Scientist: An arginine stands beside a patch of hydrophobic side chains on our target, a type II toxin-antitoxin system PemK/MazF family toxin from Alphaproteobacteria. A 68-residue minibinder is modelled against that site.

The target sequence is: MSLPSGIRPSPGQVLMCDFGPDPDNVTPPGLMVGPLAVRPEIYKERQVIVINSSNGLTTVVPLSTVAPRSPLKIHFKITAGSYDFLSHAEDSWVKADLISTVSNQRLDRPYLAGKRQTVSISKSDFREVRKTVLHALAMSQLASLLDALP

The starting binder is: SFTLREFKRLARGALRAVFAKYGAQSRKGRAARRFINRQIRKGKGANADELFDLLFSIVIFIYFLDSS

Predicted starting complex, target first:
């Protein structure tokens, strides 16, 4: 199943993203995908937060229930149970160093209450996510500007 | 509060940095001018959070411009 026709992902929305199979287990040929010349750093279906979407492409940051070894400014913890569409048993970690731009064809809405639904994180959490992205892009001065907004 | 005047200053500074790096008449320079000027036009009437969203879009655009 895929996103409804003509609907563009919006910033702060949470989606499922199919990053594809484990590259070490891909059976060539016929499974080789177009312009990828390097091994993807992540694979399988994962929850992601939309950063930006344009022209059929969406920039996302992944969520993981695996905590980083040493949390840095490129990480943000969403406490377990904060959202109905995320894990209630484990914290979900934003990992901005894994920012990716993907085809909208890889995206679908998460399953909630027995059906696919449009869901987003709060404005305040999305601000924290954007701070992690700015730190991952070495834009600490702009991250400080965001802290100064009311 | 983040204002339209401050947003315009930062957006134009980012564009100048792209021009210094790639040349204003380069493919990347022309693309950046079109994109960033569009964000500046969208900034009319925007509140502080919306202005930051536009600035953030410029940052992400430049990130991918530098990667291509």
């Amino acid at each position: 199943m895929s996103l409804p026709s003509g609907i563009r992902p919006s910033p702060g929305q949470v989606l499922m993203c199919d990053f594809g199979p484990d590259p070490d287990n891909v059976t060539p040929p016929g499974l080789m995908v177009g312009p990828l010349a390097v091994r993807p750093e992540i694979y399988k279906e994962r929850q992601v937060i939309v950063i930006n979407s344009s022209n059929g492409l969406t920039t996302v940051v992944p969520l993981s229930t695996v905590a980083p070894r040493s949390p840095l400014k490129i990480h943000f913890k969403i406490t377990a149970g904060s959202y109905d569409f995320l894990s209630h048993a484990e914290d979900s970690w934003v990992k901005a160093d894994l920012i990716s731009t993907v085809s909208n064809q890889r995206l679908d809405r998460p399953y909630l209450a027995g059906k696919r639904q449009t869901v987003s994180i709060s404005k305040s959490d999305f601000r924290e996510v954007r701070k992690t992205v700015l730190h991952a892009l070495a834009m600490s001065q702009l991250a400080s500007l965001l802290d100064a907004l009311p | 509060s983040f204002t339209l005047r401050e947003f315009k200053r930062l957006a134009r500074g980012a564009l100048r940095a792209v021009f210094a790096k790639y040349g204003a008449q380069s493919r990347k320079g022309r693309a950046a001018r079109r994109f960033i000027n569009r964000q500046i036009r969208k900034g009319k009437g925007a509140n502080a959070d919306e202005l930051f969203d536009l600035l953030f879009s410029i940052v992400i655009f430049i990130y991918f411009l530098d990667s291509s």

Colleague: All the structures and binding effects we discuss are inferred by computation, and none is an experimental observation. The binder meets the target mainly through its third helix. Each design is compared with the parent sequence, meaning the best one so far.

Scientist: Binder V59, in that helix, rests against target L134 and M139. What does V59→M do?

Colleague: The design is expected to be a much weaker binder. It has no reliable placement on the target, so its contacts are unknown. Methionine is hydrophobic too, but longer and more flexible, and the space may suit a compact side chain.

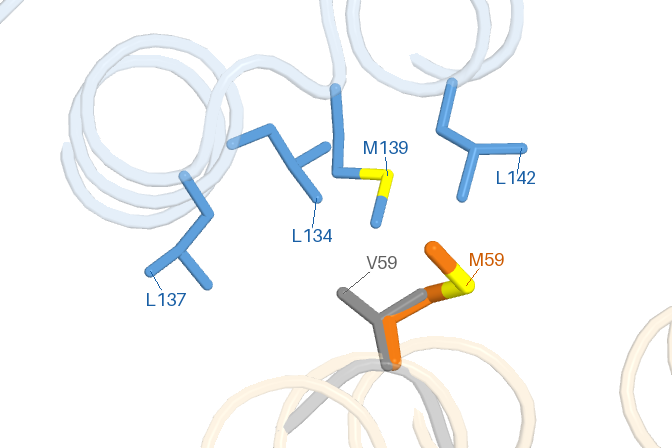
V59→M is overlaid on the parent pose, with the old side chain gray, the new one orange, and target L134, L137, M139 and L142 blue. Only one of the repeated predictions is pictured each time, with dashes for its possible hydrogen bonds; a bond that most other predictions lack is treated as absent in the text.

Scientist: One turn along, binder Y63 lies against target I99 and L137. How does Y63→L fare?

Colleague: It comes out behind in the prediction, and its position on the target is uncertain. Leucine keeps the hydrophobic character, but probably covers less of this surface than the broad tyrosine ring.

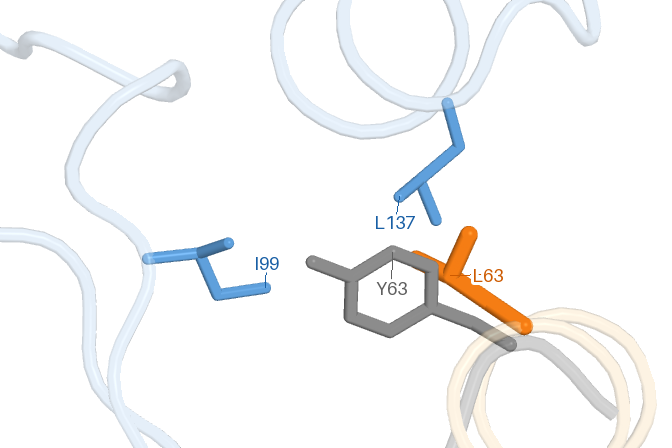
Y63→L is overlaid on the parent pose beside target I99 and L137.

Scientist: Binder F56, in the middle of the third helix, sits among target I51, R130, V133 and L134. What about F56→S?

Colleague: That design comes out far behind in the prediction, with no dependable bound arrangement. A small, polar serine would presumably leave the space occupied by the ring mostly empty.

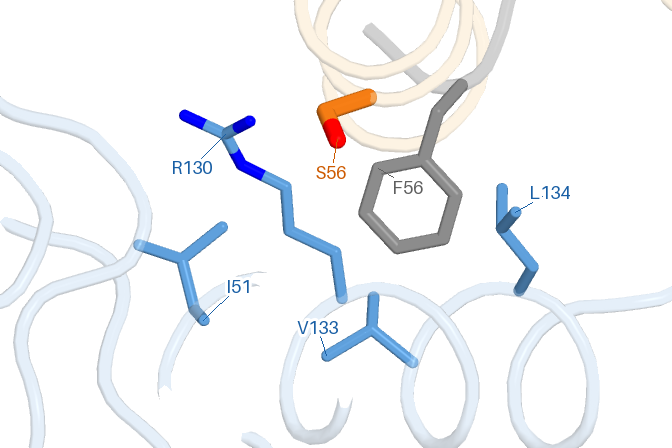
F56→S is shown with target I51, R130, V133 and L134.

Scientist: Among that ring's neighbors, target R130 is positively charged. What happens with the acidic substitution F56→E?

Colleague: A much weaker binder is expected. The complex is too uncertain to show whether glutamate reaches the arginine. The other neighbors are hydrophobic, and stripping water from a charge to place it among them is likely to be costly.

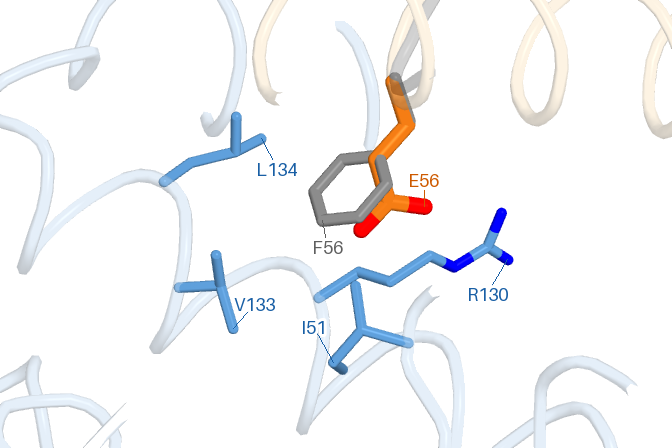
F56→E is overlaid on the parent pose among target I51, R130, V133 and L134.

Scientist: And F56→I, which offers a hydrophobic side chain to the same target pocket?

Colleague: It falls far behind in the prediction, again without a trustworthy placement. Hydrophobicity alone seems insufficient. Isoleucine is shorter and branches near the backbone, so it may miss surfaces that a flat ring reaches.

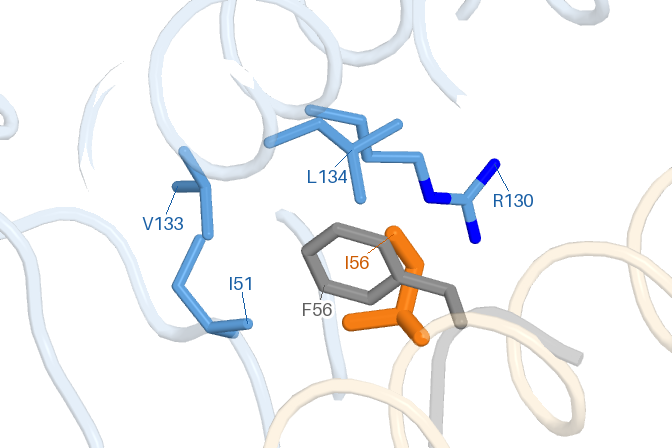
F56→I appears with target I51, R130, V133 and L134.

Scientist: What if F56→D puts a short acid where the ring meets target R130 and its hydrophobic neighbors?

Colleague: This is expected to be a far weaker binder, and no contacts can be assigned with confidence. Aspartate probably combines the drawbacks of lost bulk and a charge in oily surroundings.

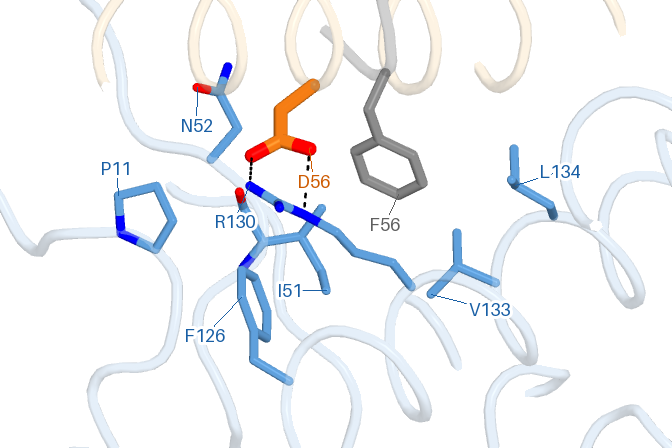
F56→D is shown with target P11, I51, N52, F126, R130, V133 and L134.

Scientist: Next door, binder S57 makes no consistent contact with the target. How does S57→D compare?

Colleague: It comes out behind in the prediction. Its placement is unresolved, and the contacts don't explain the loss. One possibility is that aspartate, generally a poor residue for the middle of a helix, unsettles this segment.

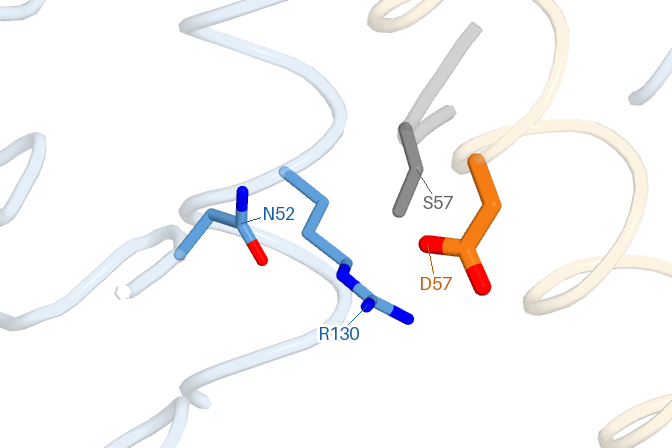
S57→D is drawn with target N52 and R130.

Scientist: Back at binder Y63, whose ring touches target I99 and L137, what does Y63→V give?

Colleague: The design is expected to be a much weaker binder, a larger setback than with leucine. No bound geometry is reliable, but the order suggests that reach matters, since valine is shorter still. It is also less comfortable in a helix.

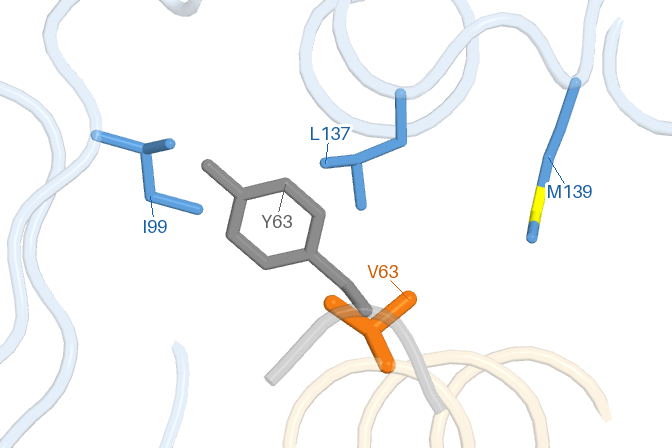
Y63→V appears with target I99, L137 and M139.

Scientist: F56→W brings a larger aromatic group to the binder position facing target I51, R130, V133 and L134. Where does that land?

Colleague: Behind the parent sequence in the prediction, though by less than the earlier substitutions there. Its contacts are uncertain. Tryptophan may preserve some of the flat packing surface while being too bulky for a good fit. The starting binder remains the parent sequence.

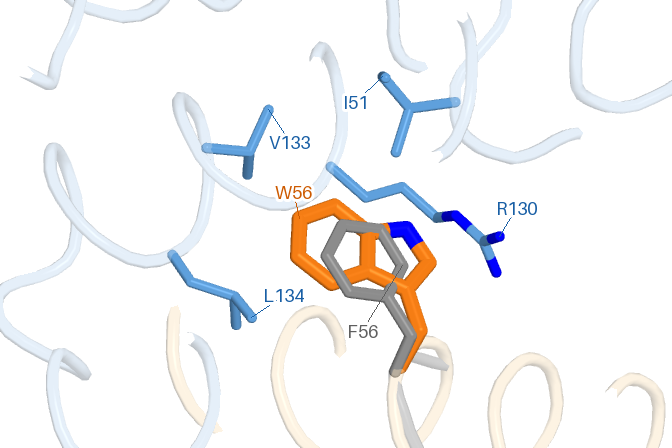
F56→W is overlaid on the parent pose with target I51, R130, V133 and L134.

Scientist: Binder D49, early in the third helix, forms a salt bridge with target R127. What follows from D49→A?

Colleague: The design comes out ahead in the prediction and becomes the parent sequence. Alanine gives up the bridge and only grazes target L149. Elsewhere, binder F52 gains contact with target L145, and binder F64 with target L57. A salt bridge at the rim may be worth little in water, while alanine may steady the helix or let it settle more favorably.

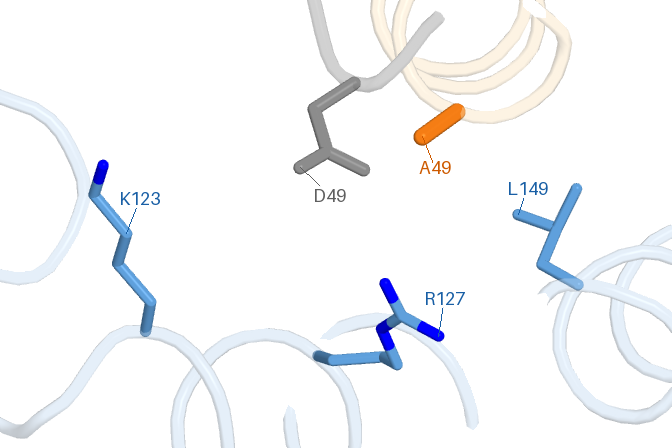
D49→A is shown with target K123, R127 and L149.

Scientist: Binder D53, a turn further on, has a salt bridge with target R130. With A49 in place, what does D53→N do?

Colleague: It is expected to be a weaker binder, so D53 stays. Asparagine still hydrogen bonds to target R130, and binder F52 picks up contact with that arginine. Because the two side chains are similar in size, the lost charge is the likely cause. The two salt bridges apparently differ in value.

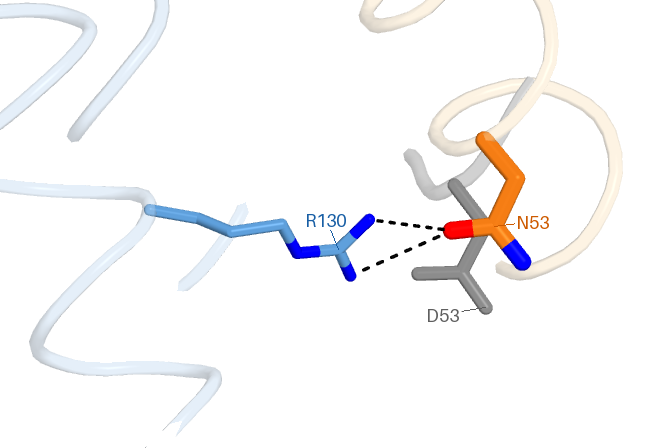
D53→N is drawn beside target R130.

Scientist: In this parent sequence, binder F56 still contacts target I51, R130, V133 and L134. What about a neutral amide, F56→N?

Colleague: It comes out far behind in the prediction, with no well-defined position on the target. Avoiding a charge is apparently not enough, as asparagine is polar and lacks the ring's broad hydrophobic face.

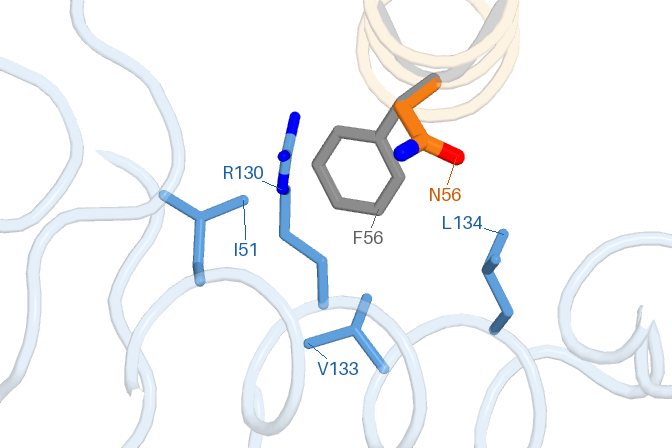
F56→N is overlaid on the parent pose near target I51, R130, V133 and L134.

Scientist: Near the end of the third helix, binder F64 leans on target L57 and T101. How does F64→R turn out?

Colleague: It is expected to be a much stronger binder, and R64 joins A49 in the parent sequence. Arginine keeps the contact with target L57 and hydrogen bonds to both the side chain and backbone of target S54. This strand surface mixes nonpolar and polar groups, which probably suits a hydrocarbon stem with a tip that donates hydrogen bonds. Phenylalanine can supply only the packing.

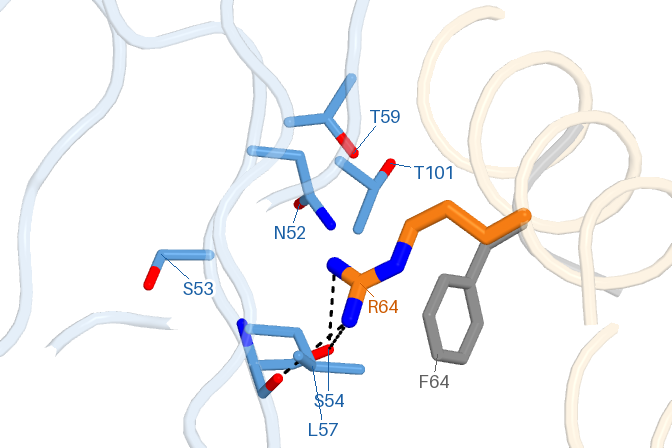
F64→R appears with target N52, S53, S54, L57, T59 and T101.

Scientist: Binder F52, in the same helix, now nestles against target L134, L145, L146 and L149. What is the effect of F52→I?

Colleague: The design comes out about level in the prediction, and the parent sequence keeps F52. Isoleucine retains target L145 and L149, while binder V59 gains contact with target M139. This leucine-rich surface seems to accept a smaller hydrophobic residue, unlike the pocket around binder F56.

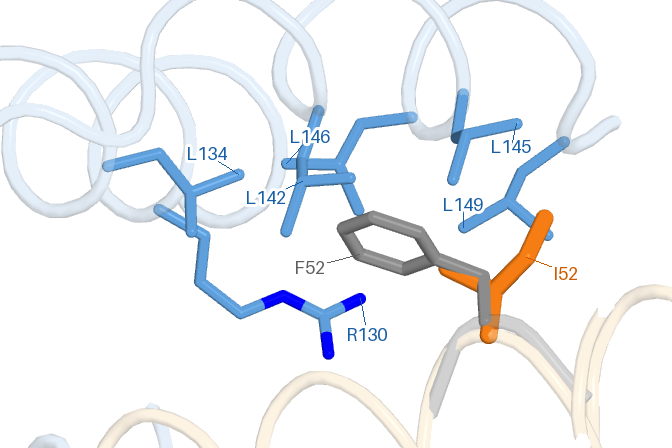
F52→I is shown with target R130, L134, L142, L145, L146 and L149.

Scientist: And F52→Q, replacing the ring that touches those same target leucines?

Colleague: A far weaker binder is expected. The binder shifts on the target, and glutamine merely brushes target K131. Binder V59 gains target L137, but binder F2 loses target L145 and binder L55 loses target L142. A polar amide is probably a poor partner for the leucines, with consequences that spread across the interface.

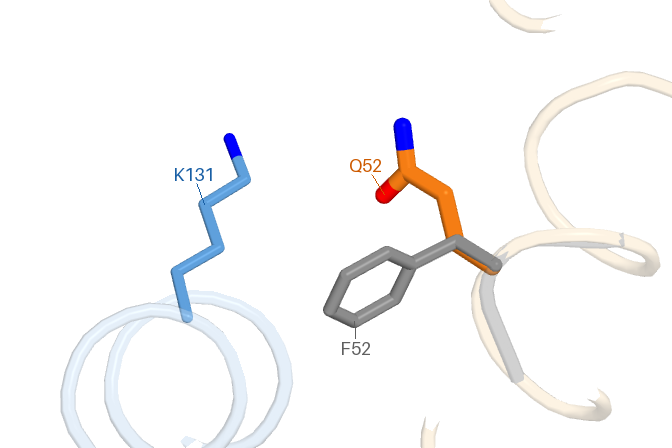
F52→Q is shown with target K131, with the parent binder overlaid on the new pose.

Scientist: Over in the first helix, binder A14 has no persistent contact with the target. What does A14→L do?

Colleague: It comes out ahead in the prediction and is carried forward. Leucine reaches target M139, and binder L10 gains contact with target L142. The longer side chain plausibly extends the hydrophobic interface across a gap that alanine cannot span.

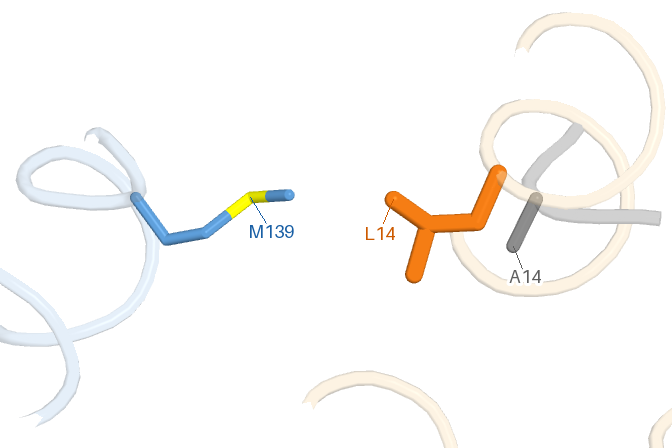
A14→L is drawn beside target M139.

Scientist: Which design is best overall?

Colleague: The one combining D49→A, F64→R and A14→L. It is expected to be a much stronger binder than the start, and its interface is predicted with confidence.

Its sequence is: SFTLREFKRLARGLLRAVFAKYGAQSRKGRAARRFINRQIRKGKGANAAELFDLLFSIVIFIYRLDSS

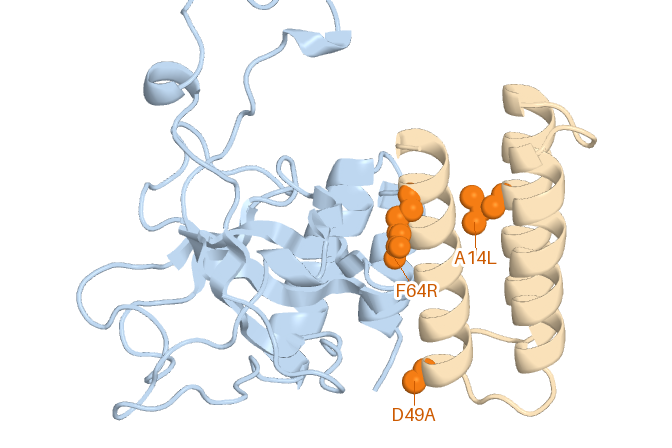
The whole final complex has the target in pale blue and the binder in pale orange, with binder L14, A49 and R64 as orange spheres.

Scientist: So what does this target want from a binder?

Colleague: The predictions favor a hydrophobic helix face with well-placed polar partners at its edges. At the center is binder F56, against target I51, R130, V133 and L134, where no replacement tried matches phenylalanine. Binder position 52 needs a hydrophobic side chain for the target's leucines, with phenylalanine and isoleucine about equal. Compact valine is preferred to methionine at 59. Tyrosine is favored at 63, where in the final model it touches target T59, I99 and L137 and hydrogen bonds to the I99 backbone.

Around that core, the predictions favor aspartate at binder position 53 for target R130, arginine at 64 for hydrogen bonds to target N52 and S54, leucine at 14 for target M139, and alanine over aspartate at 49. They disfavor small, polar, branched or oversized residues at binder position 56, shorter aliphatic ones at 63, glutamine at 52, aspartate at 57 and loss of the charge at 53.